Scientist: How does a small binder hold on to a surface where arginines are mixed with acidic groups and hydrophobic patches? That is the problem posed by this site on a Streptomyces DksA/TraR C4-type zinc finger domain-containing protein.

The target is: MNDEHAAGPPSDRQRLHDDLTARIETLRRRKDSAEAEIAALWADCALDAVDAGSTRAAVAEARVRADETRGQLERALAARRRLDDGTFGSCVSCGAPIDRERMLAVPHTELCVSCRRDHESRRAPARAAPPGR

The starting minibinder is: ETEEEAMDFLLETLDDLIEYADSPEEVMRRLRDVVRGKFGGFSARTRARMMRRLRRELRRKLQ

Folding the sequences together gives this model.
């Protein structure tokens, strides 16, 4: 047996890897699209199609969305790294194994349900959740 | 395990899925997999009720 990974059974590990890879690909496409949108906004401004004030506002809004996508991508990449190096599936707060069905459903999760709930109970609003998420 | 204990688990998982999944349809699909896999010991009627409660909660959170 030459299994160098400590994640759960091979079929679970493969499912998790495929899930995270598909998510990463989606997020990379969104990131590229957001960067292209920003470039197009500046190109329109350079052609005197839109004034610079309107362009700066639109770029600022697009930048917020791009930053959200970058954060999501970073979390997904970190989760795949944990899967690849065998540290996946342990709660970062308490060290306990994360429930298998939760892990498969939410591959980027770092917290077991108990710690997730405790985190929500103690959380000061460090940032508001956007409406309609 | 009781239905309310299962719902506590599923509601925390729902909150994480809103952050992970690309669409409400994906959130519900993943929750159905959890219900079938982890809570398969409940009757089909009870699982259906749990799914209806989850869908209502997801709709509320997305308003």

Colleague: All structures and outcomes here come from computation, not measurement. Each trial makes one edit to the working design, the best so far, and is compared with it.

Scientist: What happens with Arg30 to Met, in the binder's second helix?

Colleague: Predicted affinity decreases sharply. Arg forms a salt bridge with target Asp19 and a hydrogen bond to the backbone of target Ala105. Met can supply neither, and no reliable bound arrangement emerges.

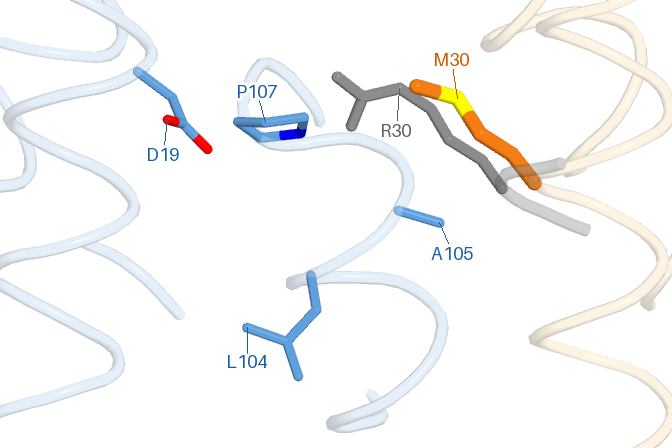
Binder Arg30 to Met near target Asp19 and Ala105, with the old side chain gray, the new one orange and target residues blue. Here and below, any dashes link polar atoms that lie close in one sampled model; some don't hold up in repeat predictions, and the text doesn't count them.

Scientist: And Asp22 to Ala, in the loop after the first helix?

Colleague: That is predicted to diminish binding. Asp pairs with target Arg23 and Arg30, whereas Ala only grazes them, so the missing charge probably matters.

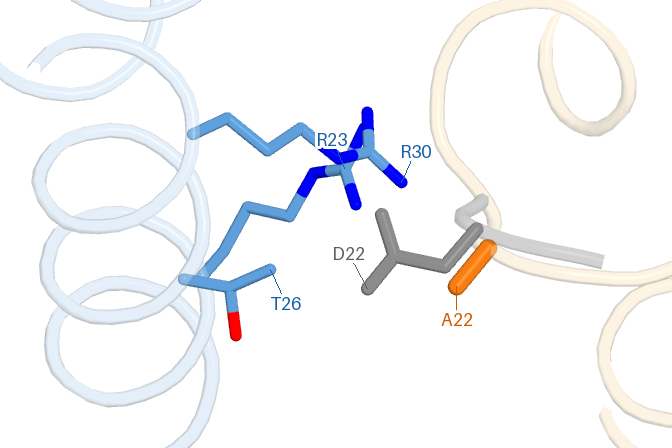
Binder Asp22 to Ala near target Arg23 and Arg30.

Scientist: What about Thr13 to Glu, in the first helix?

Colleague: The design is predicted to bind far more weakly. Thr lightly brushes target Arg102, Ala105 and Val106, while Glu gains a salt bridge with Arg102. That gain doesn't explain the result, though burying a larger, charged group may be costly.

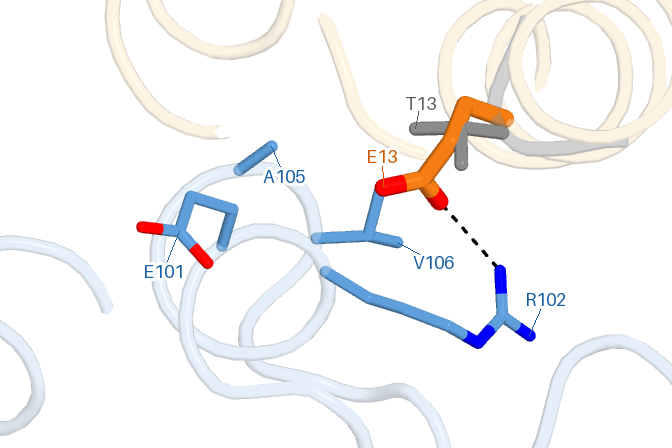
Binder Thr13 to Glu near target Arg102, Ala105 and Val106.

Scientist: Tyr20 to Phe, at the end of that helix?

Colleague: Predicted affinity decreases steeply. Phe still lies against target Arg23, Pro107 and His108, but loses the hydrogen bonds to target Asp19 and Arg23, and a new bridge from binder Glu26 to Arg23 doesn't compensate. Tyr's hydroxyl appears important.

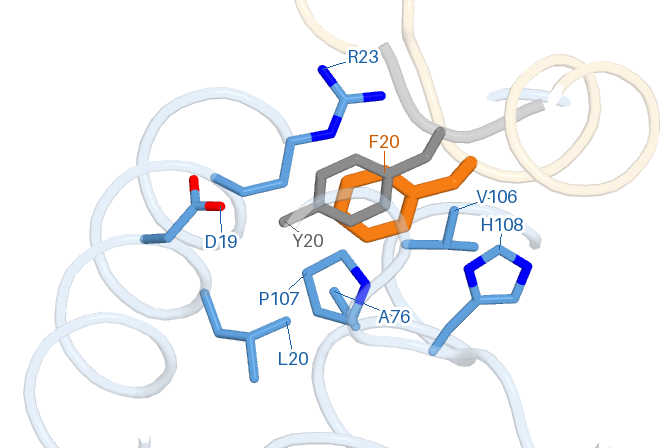
Binder Tyr20 to Phe near target Asp19, Arg23, Pro107 and His108.

Scientist: How about Gln63 to Asn, at the binder's C-terminus?

Colleague: Predicted binding is essentially unchanged. Neither residue makes a lasting contact with the target.

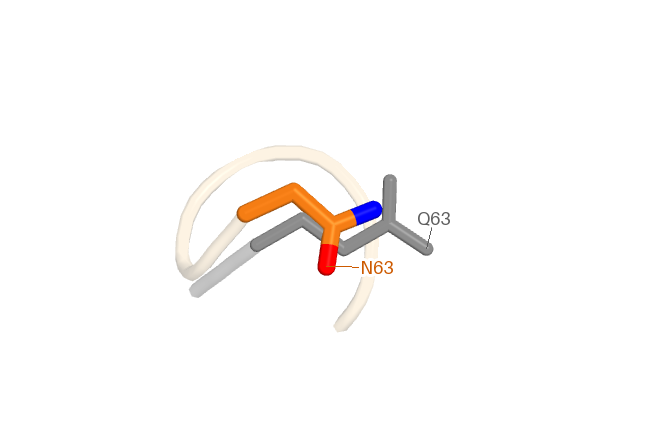
Binder Gln63 to Asn, with no target residue close enough to show.

Scientist: Back in the loop, what does Asp22 to Tyr do?

Colleague: Predicted affinity decreases. Tyr rests against target Arg23 and His108 and hydrogen-bonds to the latter, but both salt bridges go. Binder Tyr20 also shifts, losing its bond to target Asp19. As with Ala, removing the acid seems costly.

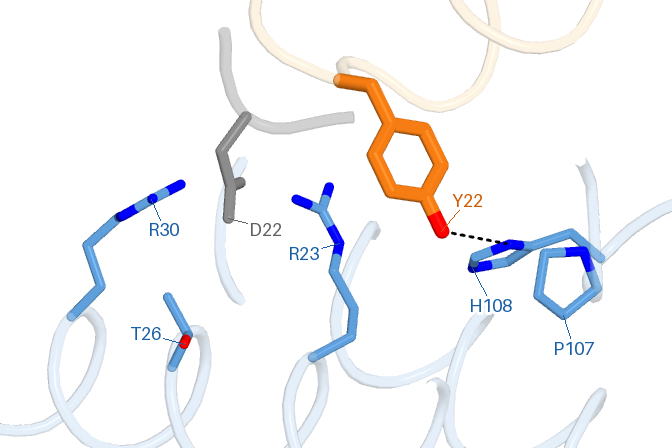
Binder Asp22 to Tyr near target Arg23, Arg30 and His108.

Scientist: And Glu12 to Asp, in the first helix?

Colleague: It is predicted to bind more weakly. Glu lies against target Val113 and Arg117. The shorter Asp gives up that packing, though it contacts target Arg116 and forms salt bridges with both arginines. Reach may count for more than charge here.

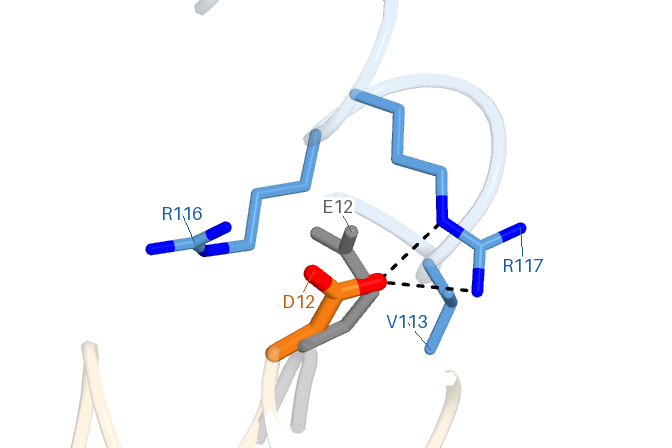
Binder Glu12 to Asp near target Val113, Arg116 and Arg117.

Scientist: What about Ala21 to Trp, in the loop?

Colleague: That is predicted to diminish binding greatly. Ala hardly meets target Arg23, while Trp presses against it and bonds to the backbone of target Ala105. Binder Arg30 loses its own bond there, and binder Tyr20 loses its bond to target Asp19, so the bulky ring seems to displace its neighbours.

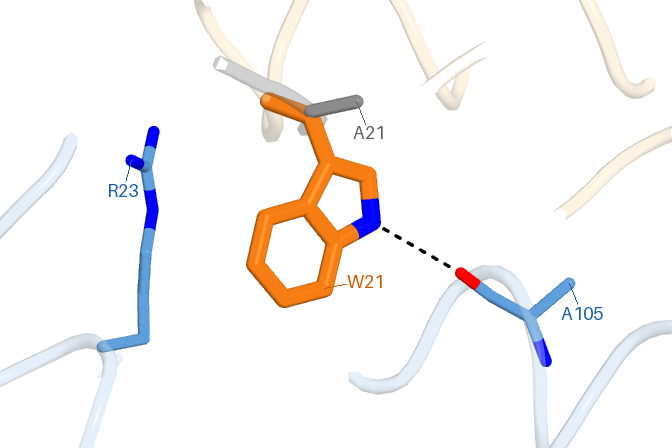
Binder Ala21 to Trp near target Arg23 and Ala105.

Scientist: And Arg30 to Lys, which keeps the charge?

Colleague: There is a large decrease in predicted affinity. Lys touches target Ala105 but makes neither of Arg's polar contacts, and binder Tyr20 loses its bond to target Asp19. Arg's branched guanidinium group can probably serve two partners in a way a single amine cannot.

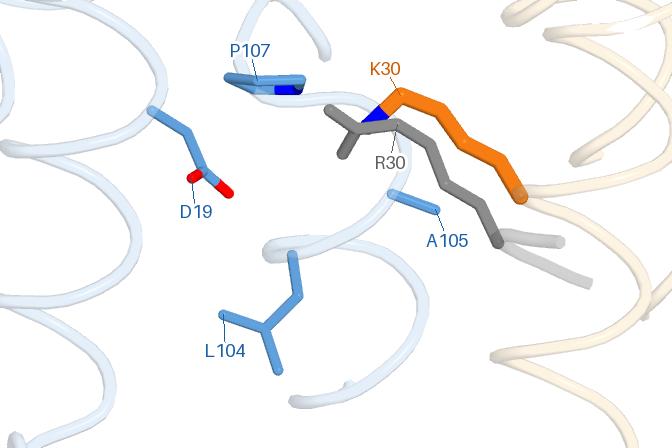
Binder Arg30 to Lys near target Asp19 and Ala105.

Scientist: Leu62 to Glu, in the third helix?

Colleague: Predicted affinity stays about level. Neither side chain engages the target consistently.

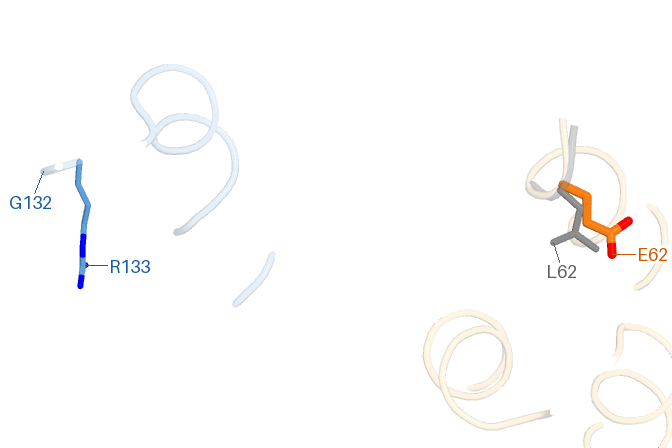
Binder Leu62 to Glu near target Gly132 and Arg133.

Scientist: What follows from Tyr20 to Lys?

Colleague: The design is predicted to bind much more weakly. Its placement becomes uncertain, so new contacts can't be described. Lys lacks both the ring and the hydroxyl, and would probably bring positive charge near target Arg23.

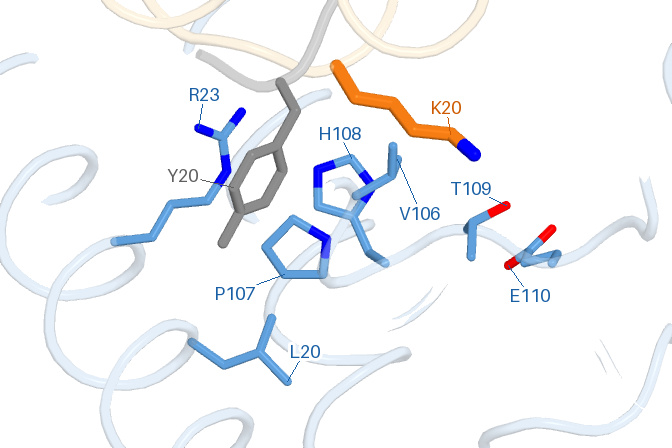
Binder Tyr20 to Lys near target Arg23, Pro107 and His108.

Scientist: And Asp16 to Ser, in the first helix?

Colleague: Predicted binding hardly changes. Asp forms salt bridges with target Arg102 and Arg116, whereas Ser hydrogen-bonds to Arg102 and keeps the contact with target Val106. A small polar group apparently suffices. With no gain, the working design keeps Asp.

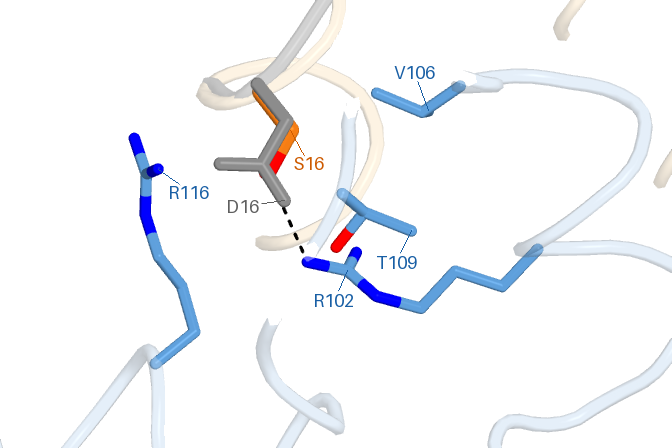
Binder Asp16 to Ser near target Arg102, Val106 and Arg116.

Scientist: Lys38 to Ala, in the second helix?

Colleague: This edit is predicted to diminish binding. Lys lies along target Asp99 and Glu101, forming a salt bridge with Asp99. Ala keeps only the Glu101 contact, suggesting that this acidic patch favors a long, positive side chain.

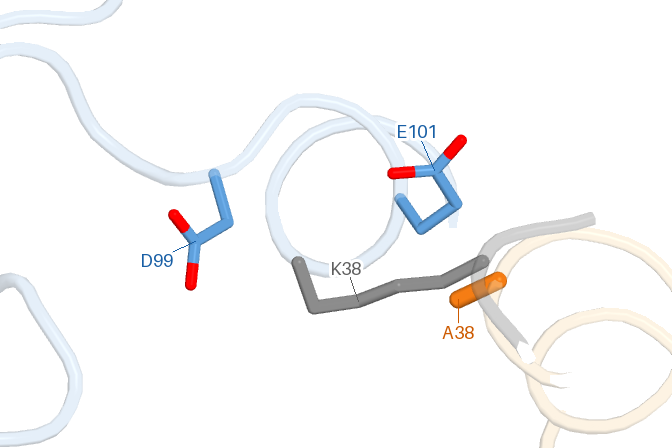
Binder Lys38 to Ala near target Asp99 and Glu101.

Scientist: What about Leu17 to Met, in the first helix?

Colleague: Predicted affinity is much the same. Both hydrophobic side chains sit against target Val106. The working design is still the starting sequence.

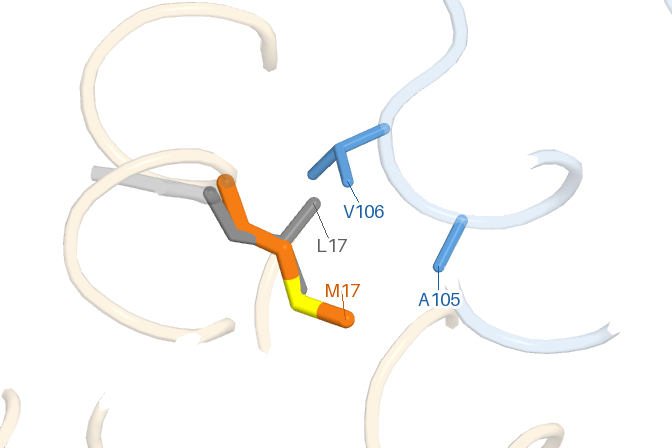
Binder Leu17 to Met near target Ala105 and Val106.

Scientist: And Glu19 to Asp, further along that helix?

Colleague: Predicted affinity increases. Asp keeps the salt bridge with target Arg75 and adds a hydrogen bond to target His108, plus backbone hydrogen bonds with target Arg23 and Gln72. Binder Tyr20 also gains contacts with target Asp19. The shorter acid seems to let this region settle closer, and it enters the working design.

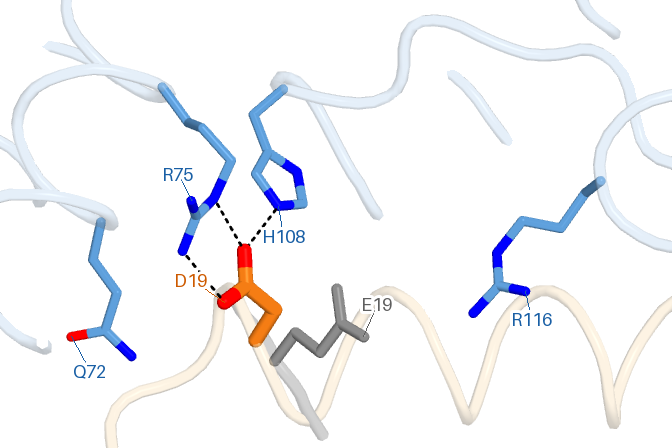
Binder Glu19 to Asp near target Gln72, Arg75 and His108.

Scientist: In that background, what does Glu12 to Asp do?

Colleague: Again the design is predicted to bind more weakly. Glu now lies against target Val113, Arg116 and Arg117, with a salt bridge to Arg116. Asp bridges both arginines but packs only against Arg116, and binder Thr13 loses a hydrogen bond to target Arg102. Reduced packing may again be the cost.

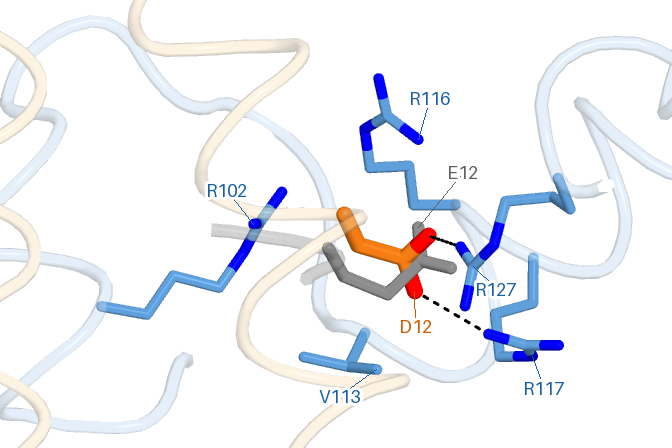
Binder Glu12 to Asp near target Arg102, Val113, Arg116 and Arg117.

Scientist: And Glu12 to Phe?

Colleague: That is predicted to boost binding. Phe gives up the salt bridge and the contact with target Val113, but spreads across target Arg116, Arg117 and Glu120, while binder Asp8 pairs with Arg117. Aromatic rings pack well against arginine, so broad contact plausibly outweighs charge. The working design now carries Phe12 and Asp19.

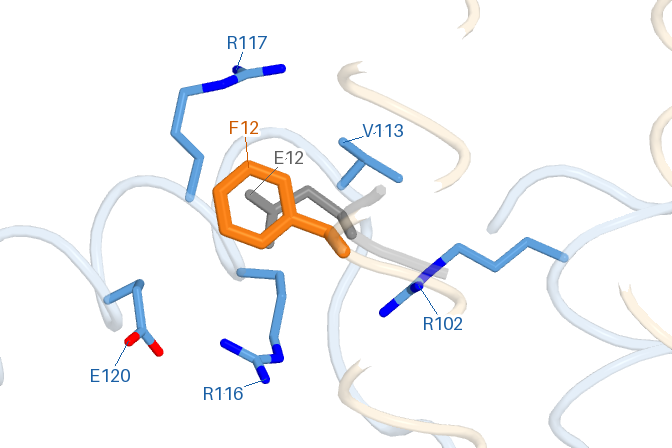
Binder Glu12 to Phe near target Arg116, Arg117 and Glu120.

Scientist: What about Arg30 to Trp?

Colleague: Predicted affinity decreases greatly. Trp leans on target Ala105 but, like Met and Lys, fails to replace Arg's polar contacts. Binder Asp19 also loses its salt bridge with target Arg75 and its bonds to target Gln72 and His108.

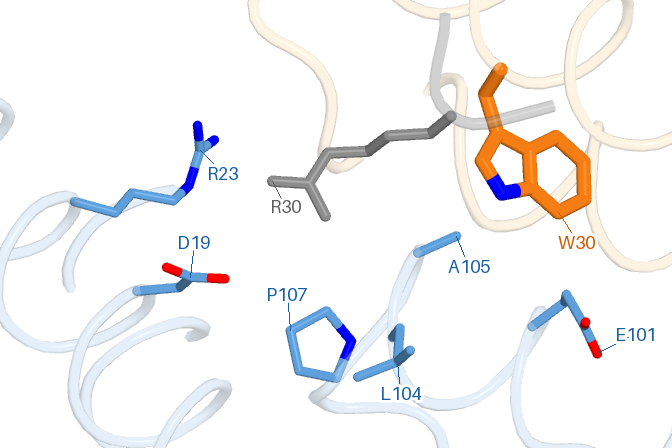
Binder Arg30 to Trp near target Asp19 and Ala105.

Scientist: And Tyr20 to Arg?

Colleague: It is predicted to bind far more weakly. Arg touches target Arg23 and His108, but puts like charges together and loses Tyr's contacts with target Asp19, Leu20 and Pro107. Binder Asp19 loses its polar contacts too. Taken with Phe and Lys, this suggests the position needs Tyr's hydroxyl-bearing ring.

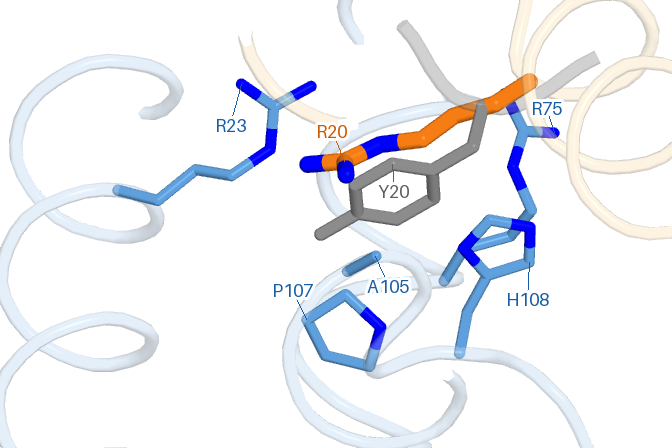
Binder Tyr20 to Arg near target Arg23, Pro107 and His108, with the old binder overlaid on the new pose.

Scientist: Which design comes out best overall?

Colleague: The one with Glu19 to Asp and Glu12 to Phe. It is predicted to bind more tightly than the start, with a confidently modelled interface.

Its sequence is: ETEEEAMDFLLFTLDDLIDYADSPEEVMRRLRDVVRGKFGGFSARTRARMMRRLRRELRRKLQ

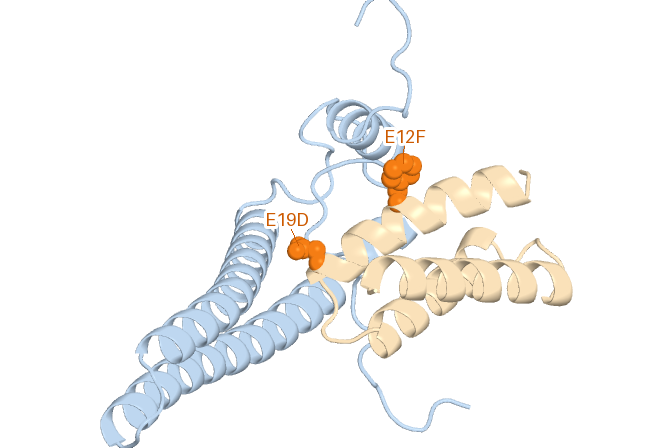
The final complex, with the target pale blue, the binder pale orange and the side chains changed from the start as orange spheres.

Scientist: So what does this target want from a binder?

Colleague: The predictions most strongly favor keeping binder Tyr20 and Arg30, which both engage target Asp19. They also favor a short acid at binder position 19 for target Arg75 and His108, an acid at 22 for target Arg23 and Arg30, Lys at 38 for target Asp99, and an aromatic ring at 12 over target Arg116 and Arg117.

Binder Phe9 lies against target Asp99, Arg102 and Val113, but is untested. Binder position 16 accepts Asp or Ser, 17 accepts Leu or Met, and the edits at 62 and 63 matter little. The predictions argue against bulk at 21, positive charge at 20, Glu at 13 and Asp at 12. Even on this arginine-rich surface, an extra salt bridge appears to be no substitute for a side chain that fits.